# Designing a nanobody against an HPr family phosphocarrier protein

The target, an HPr family phosphocarrier protein from Thermoprotei: MTVEASFKILNRLGLHARPAALFVKTCRKFKSKIVIFKGDRMADAKNILQVLALDVNQGDEIKVVIEGEDEKEAYMEIENLIKKVLPEVDRG

The starting nanobody, numbered sequentially along its chain: QVQLVESGGGLVQAGGSLRLSCTASGRTSDLLVTAWFRQAPGKEREFLATVFIATGRTYYMDSVKGRFTISRDKGKNTVYLQMDSLKPEDTAVYYCTALSENDDDGGYWGQGTQVTVSS

Structure prediction before any mutation:
């Protein structure tokens, strides 16, 4: 089974700097493979250089596709990170 | 590094079918996913479908779900896009793309193959 979801990025720095590091660290906790799509670009969510190159900014929409044994757990934590944690910690 | 070559594009009547192929060469052992994108004239490139190389599991955009099928033949390093019930709106250049797990350079892209659907 595969889990997918789209997210609007709410935090000030998007997926750059500390928010990007936190996002990648979170994704690396899971055994599932996690791929991010933004427009015509894609990235391995566990690779900080690929995530940074994706150039995700505040207000952008990304699609996350998750495949693996712990895909539901990964989805829940990624959703919480994007919707709640990042907007709280990256607002100053 | 990975090279991708698409084939199978062409002219087809509305309602018809076409099968695209994408063959990977080079360092293919670490491929994570292969995906299809398309770009119609005057429009932005759009994602269509992806397949996880190790498992064959797939994901489709709603716009093509039920009409397009992505699959892979791991032994041949080839990914296919079967396109059925084609519409003139499907006219575009179709691109095969891929990601490797151990490559920091991001995704690889093929040259694209033209699909033209006439009414």
């Amino acid at each position: 089974m595969t889990v997918e979801a789209s997210f609007k990025i709410l935090n000030r720095l998007g997926l750059h700097a500390r928010p990007a590091a936190l996002f990648v660290k979170t994704c690396r906790k899971f055994k599932s493979k996690i791929v991010i799509f933004k427009g015509d670009r894609m990235a391995d969510a566990k690779n900080i250089l690929q995530v940074l190159a994706l150039d995700v900014n505040q207000g952008d929409e990304i699609k996350v596709v998750i495949e693996g044994e712990d895909e539901k757990e990964a989805y829940m934590e990624i959703e919480n990170l994007i919707k709640k944690v990042l907007p709280e910690v990256d607002r100053g | 590094q990975v090279q991708l070559v698409e084939s199978g594009g062409g002219l087809v009547q509305a309602g018809g079918s076409l099968r695209l192929s994408c063959t990977a060469s080079g360092r293919t052992s670490d491929l994570l996913v292969t995906a299809w994108f398309r770009q119609a004239p005057g429009k932005e490139r759009e994602f269509l479908a992806t397949v996880f190389i190790a498992t064959g599991r797939t994901y489709y955009m709603d716009s093509v779900k039920g009409r397009f099928t992505i699959s892979r033949d791991k032994g041949k390093n080839t990914v296919y896009l079967q396109m059925d019930s084609l519409k003139p709106e499907d006219t575009a250049v179709y691109y095969c793309t891929a990601l490797s797990e151990n490559d920091d350079d991001g995704g690889y892209w093929g040259q694209g193959t033209q699909v033209t659907v006439s009414s």

All structures and binding effects here are computed predictions, and none has been measured.

## 1. Y59->E

Q: What does Y59->E do in the binder's CDR2?

A: It is predicted to be harmful. The tyrosine hydrogen-bonds to target E4 and K63 and rests against V65, whereas the glutamate variant has no reliable binding pose. Losing the ring and bringing a negative charge near target E4 may both contribute.

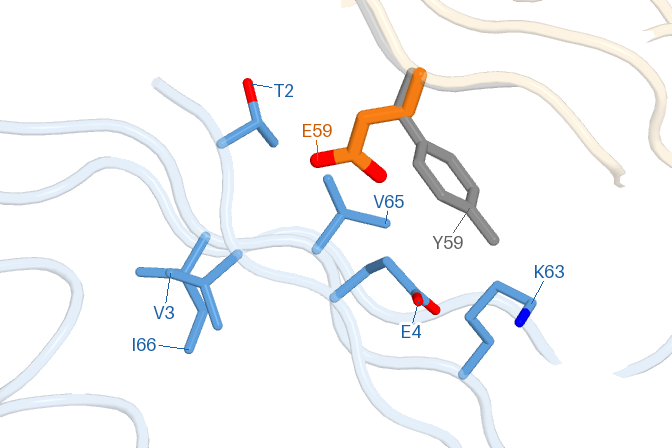
Y59->E overlaid on the earlier pose near target E4, K63 and V65, with the old side chain gray, the new one orange and the target blue. The close-ups each come from a single predicted structure, whose polar contacts are dashed; the text goes by what most predictions agree on, which may be fewer bonds.

## 2. G107->P

Q: How does G107->P in CDR3 fare?

A: This replacement is predicted to be very helpful, and is carried forward. Glycine makes no lasting target contact, while proline lies against target M42, as binder T97 now does too. Binder R45 trades its salt bridge with target D40 for a backbone hydrogen bond. Proline probably stiffens the loop while offering the methionine a nonpolar surface.

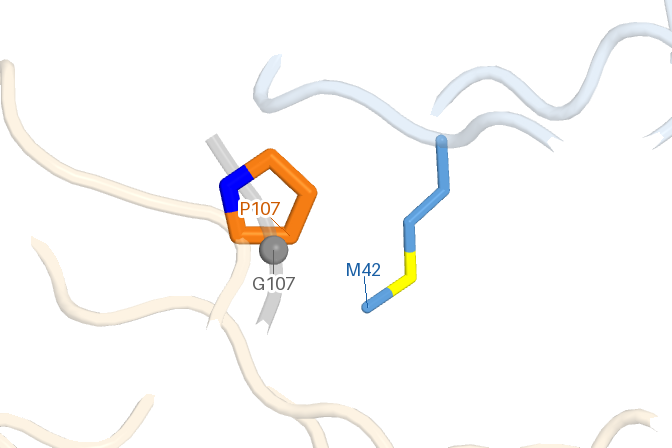
G107->P beside target M42.

## 3. I53->W

Q: What follows from I53->W in CDR2?

A: The variant is predicted to be harmless but no better, and is set aside. Neither side chain holds a contact with the target, so the larger ring seems to have nothing to engage.

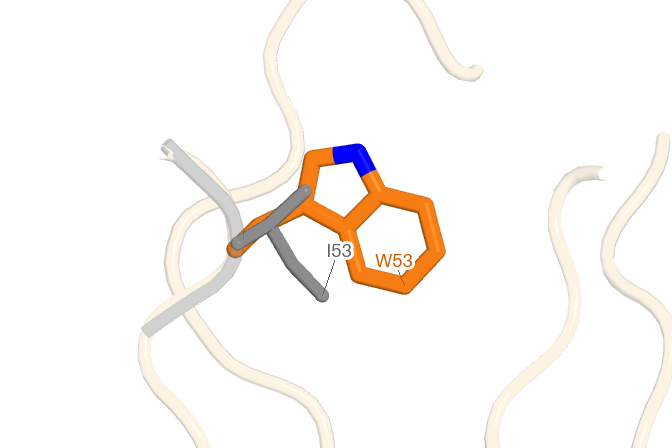
I53->W, with no target residue near enough to draw.

## 4. D103->L

Q: And D103->L, in CDR3?

A: Leucine is predicted to be harmful. The aspartate's backbone hydrogen-bonds to target Q50; leucine loses that bond and only grazes target N47. Neighboring binder D104 also loses its bond to N47, suggesting that the aspartate helps shape this stretch of loop.

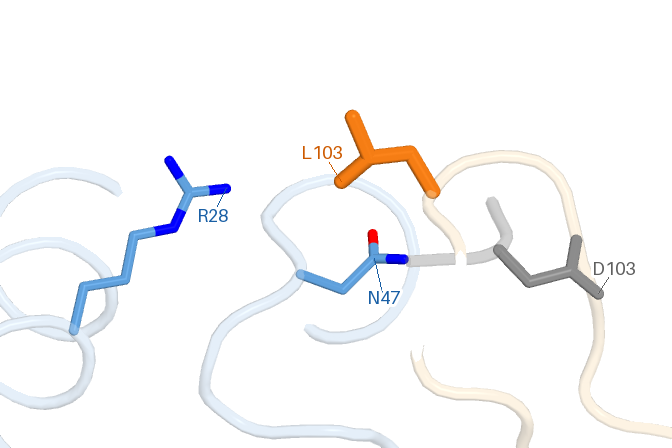
D103->L near target R28 and N47.

## 5. A35->K

Q: What happens with A35->K in CDR1?

A: The prediction is that it is very harmful. In the best design so far, alanine sits against target M42; with lysine, no dependable pose emerges. A long, charged side chain probably cannot fit this close, nonpolar contact.

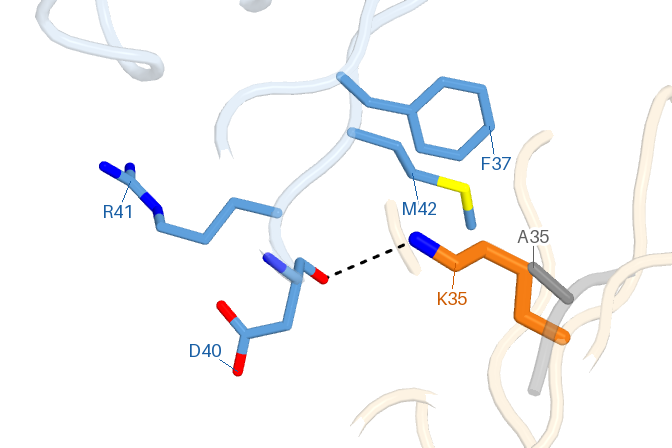
A35->K among target F37, D40, R41 and M42.

## 6. T55->H

Q: How does the binder take T55->H in CDR2?

A: It is predicted to be harmful. Threonine hydrogen-bonds to target E67, while histidine touches E67 without that bond, and binder R57 loses its salt bridge to the same residue. A small hydroxyl appears to suit this carboxylate better than a ring does.

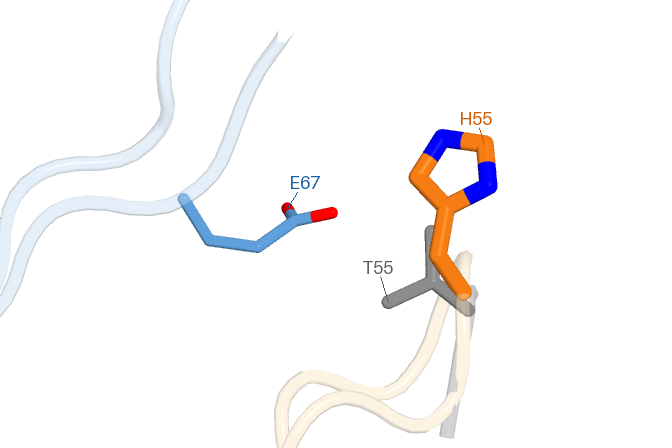
T55->H beside target E67.

## 7. D104->E

Q: What is the effect of D104->E in CDR3?

A: This variant is predicted to be harmful. Aspartate hydrogen-bonds to target N47 and leans on L49, at the nearby helix, but glutamate sustains neither contact. The charge is unchanged, so the extra methylene probably puts the polar tip out of position.

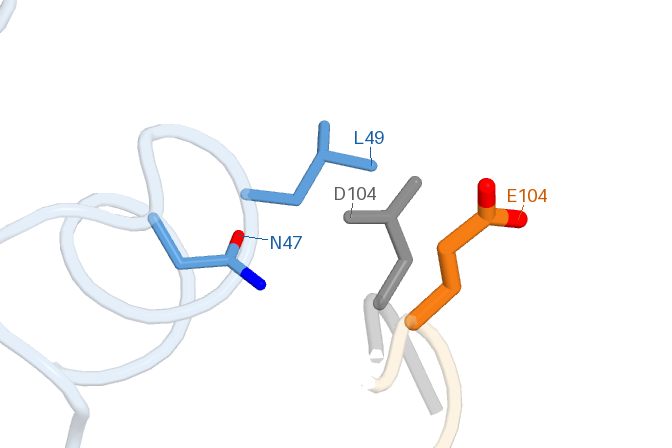
D104->E near target N47 and L49.

## 8. R57->S

Q: Where does R57->S in CDR2 leave the design?

A: Serine is predicted to be helpful, and this variant becomes the best design so far. Arginine forms salt bridges with target E67 and E71, hydrogen-bonds to the M1 backbone and touches T2. Serine keeps only E67, now through a hydrogen bond. The lost contacts do not explain the gain, though a short side chain may cost less to hold in place.

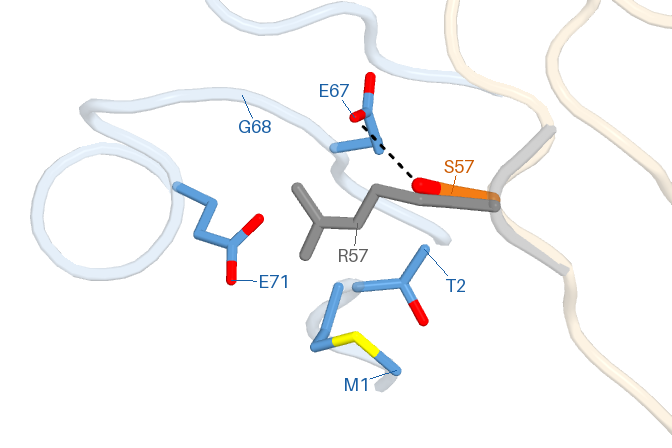
R57->S near target M1, T2, E67 and E71.

## 9. T50->V

Q: What comes of T50->V in CDR2?

A: It is predicted to be helpful, and valine is kept. Both residues lie against F37 on a target strand, but valine has a methyl in place of the hydroxyl, which likely suits the aromatic ring better. Binder V33 also reaches target M42, and the backbone of binder T58 bonds to target T2.

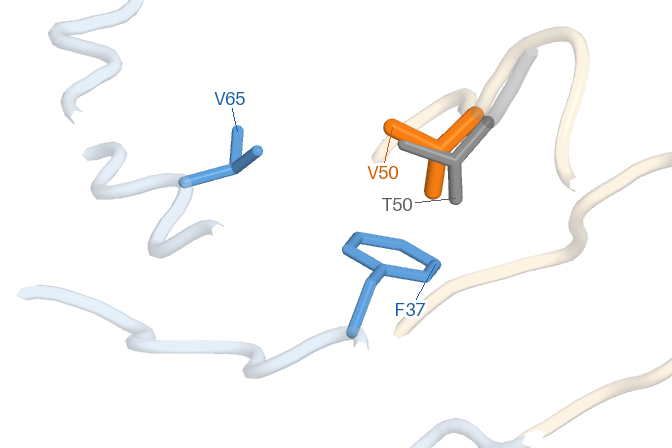
T50->V beside target F37 and V65.

## 10. L32->Y

Q: How does L32->Y in CDR1 compare?

A: Tyrosine is predicted to be harmless, with no clear advantage, so leucine stays. Both rest against target K33, and tyrosine adds a hydrogen bond to target D44. That bond may simply offset the ones these polar groups would otherwise make with water.

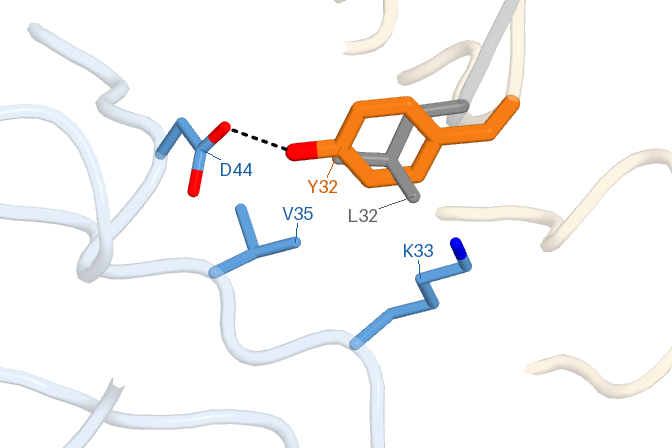
L32->Y near target K33, V35 and D44.

## 11. T97->V

Q: What about T97->V, at the base of CDR3?

A: This replacement is predicted to be neutral and is not adopted. Threonine and valine both touch target M42, and the other contacts are unchanged. Their shared branched shape seems to matter more here than the hydroxyl.

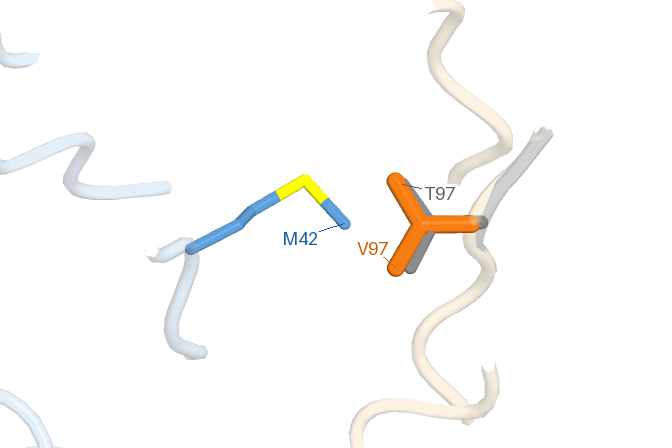
T97->V beside target M42.

## 12. F52->L

Q: What does F52->L do in CDR2?

A: It is predicted to be very harmful. Phenylalanine spreads across target T2, K33, V35, V65 and E67, and the leucine variant cannot be placed on the target with confidence. Being nonpolar is apparently not enough; the broad, flat ring seems necessary.

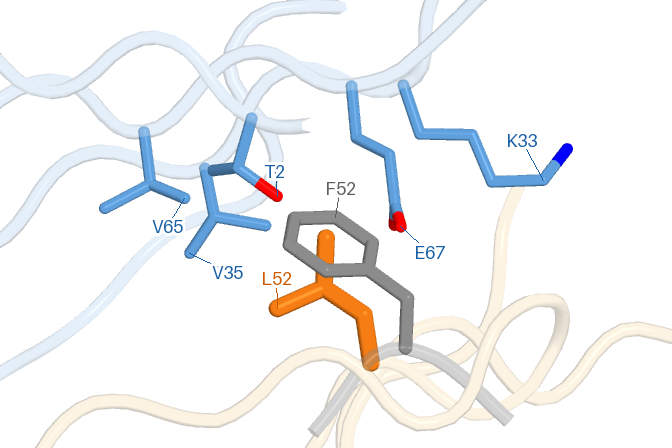
F52->L among target T2, K33, V35, V65 and E67.

## 13. P107->I

Q: How does P107->I in CDR3 turn out?

A: Isoleucine is predicted to be harmful. In the best design so far, proline only brushes target M42 and Q50. Isoleucine presses more firmly on Q50, but binder V33 loses target M42 and binder R45 loses its bond to target D40. Proline's value may therefore lie mainly in restraining the backbone.

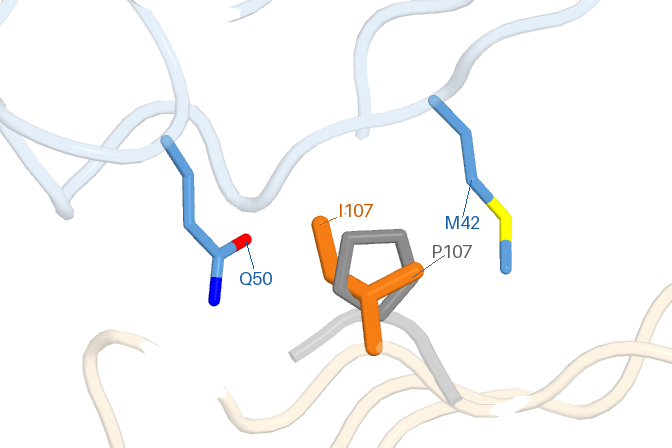
P107->I near target M42 and Q50.

## 14. A98->P

Q: What happens when CDR3 takes A98->P?

A: The variant is predicted to be harmful. Both residues only skim target M42, but contacts shift elsewhere: binder V33 leaves target V35, and binder Y59 loses its hydrogen bond to target K63. Proline may distort the base of the loop enough to reseat the binder.

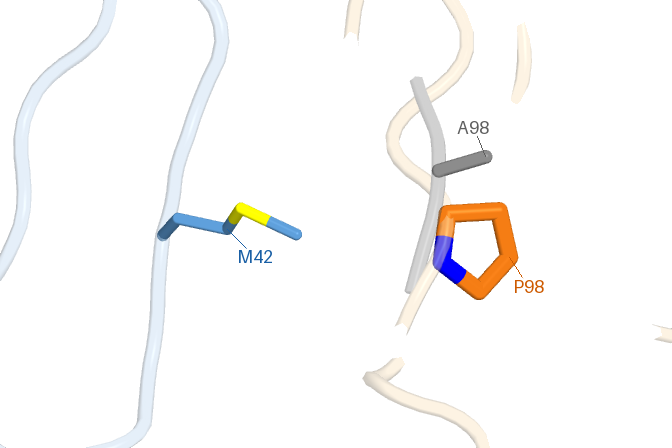
A98->P beside target M42.

## 15. F52->G

Q: And F52->G, in CDR2?

A: Glycine is predicted to be very harmful. It removes the ring that covers target V35, V65 and their neighbors, and no trustworthy pose remains. Together with the leucine variant, this points to the phenylalanine as an anchor.

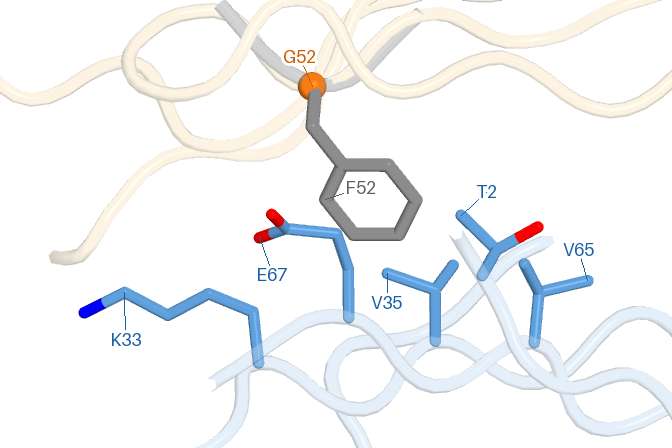
F52->G overlaid on the earlier pose, with target T2, K33, V35, V65 and E67.

## 16. T58->S

Q: What is the result of T58->S in CDR2?

A: It is predicted to be harmless, without benefit, and threonine remains. The threonine's backbone hydrogen-bonds to target T2, which serine only grazes. That bond seems to contribute little.

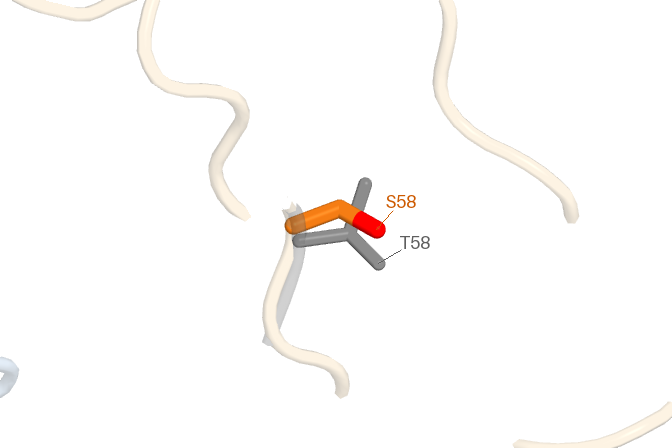
T58->S, with no target residue near enough to draw.

## 17. D104->N

Q: How does D104->N fare in CDR3?

A: Asparagine is predicted to be neutral, so aspartate is retained. It preserves both the hydrogen bond to target N47 and the contact with L49. Set beside the glutamate variant, this suggests that length matters here more than charge.

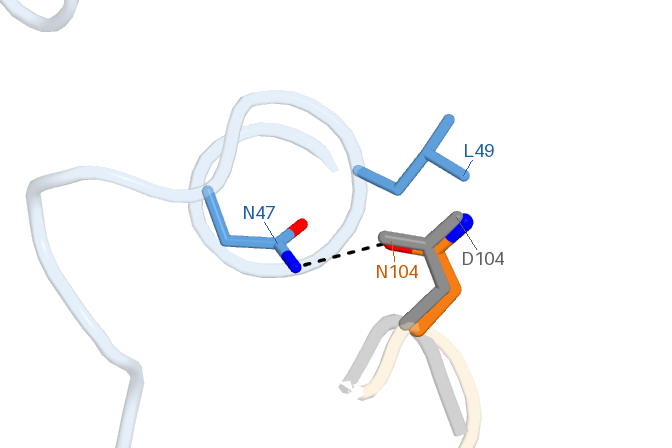
D104->N near target N47 and L49.

## 18. P107->K

Q: What follows from P107->K in CDR3?

A: This replacement is predicted to be harmful. Lysine makes only glancing contact with target M42 and A53, where proline brushes M42 and Q50. Binder E101 comes close to the like-charged target D44, and binder R45 loses its bond to target D40. As with isoleucine, a looser loop is a plausible cause.

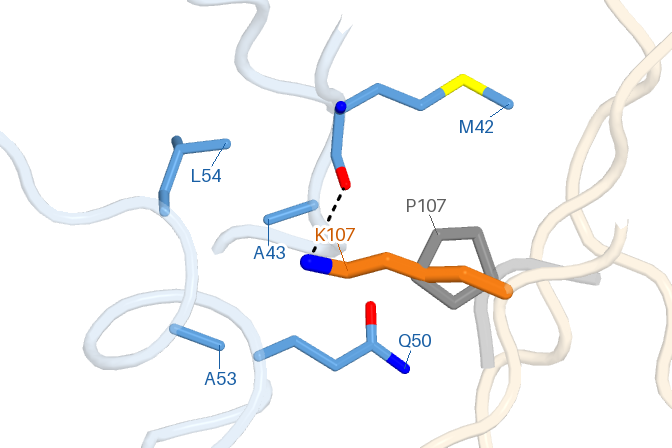
P107->K near target M42, Q50 and A53.

## 19. A98->Y

Q: What does A98->Y do in CDR3?

A: It is predicted to be very harmful. Tyrosine, like alanine, hardly meets target M42, while neighboring binder L99 loses its contact with that methionine. The contacts do not fully explain so large an effect, but the ring may crowd the base of the loop.

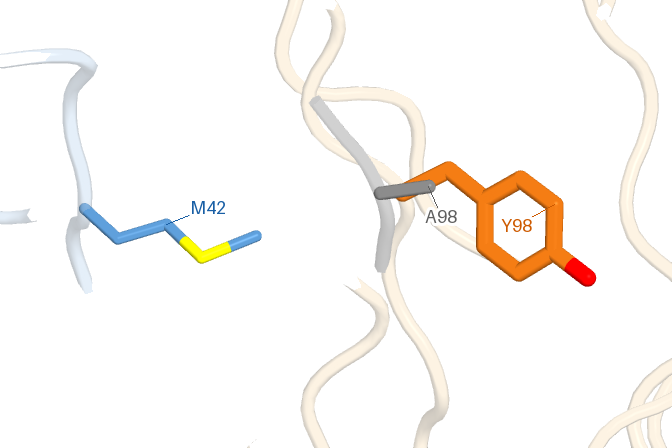
A98->Y beside target M42.

## What this target wants from a binder

The best design overall carries T50->V + R57->S + G107->P. It has a confidently modelled interface and is predicted to bind far better than the start.

Its sequence is: QVQLVESGGGLVQAGGSLRLSCTASGRTSDLLVTAWFRQAPGKEREFLAVVFIATGSTYYMDSVKGRFTISRDKGKNTVYLQMDSLKPEDTAVYYCTALSENDDDGPYWGQGTQVTVSS

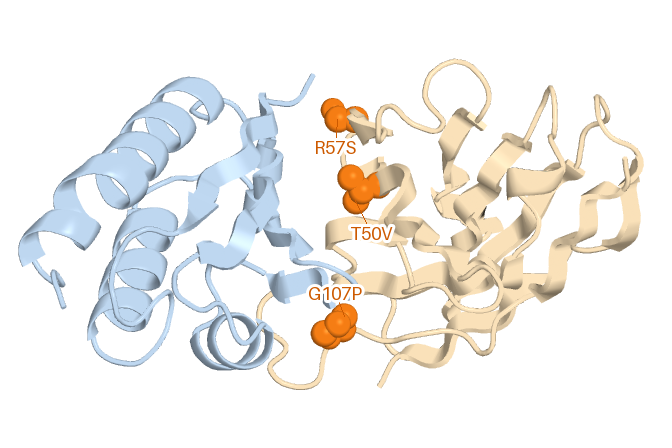
The final complex, with the target pale blue, the binder pale orange and the side chains of T50->V + R57->S + G107->P as orange spheres.

The predictions favor nonpolar cover for the target's strands. Binder F52 supplies a flat ring over target V35 and V65, and binder Y59 lies along target E4, K63 and V65. Target F37 favors valine over threonine at binder position 50, alongside binder F37 and F47. Target M42 is met by binder V33, L99 and a small branched residue at 97.

At the polar edges, the predictions favor short side chains: hydroxyls at binder 55 and 57 for target E67, aspartate at 103 near target Q50, and aspartate or asparagine at 104 for target N47. Proline is preferred at binder 107, probably to hold CDR3 in shape.

They disfavor shrinking binder F52, making Y59 acidic, lengthening D104, putting histidine at 55 or leucine at 103, and replacing the small alanines with lysine at 35 or with proline or tyrosine at 98. Extra bulk at binder 32 or 53 brings no predicted gain.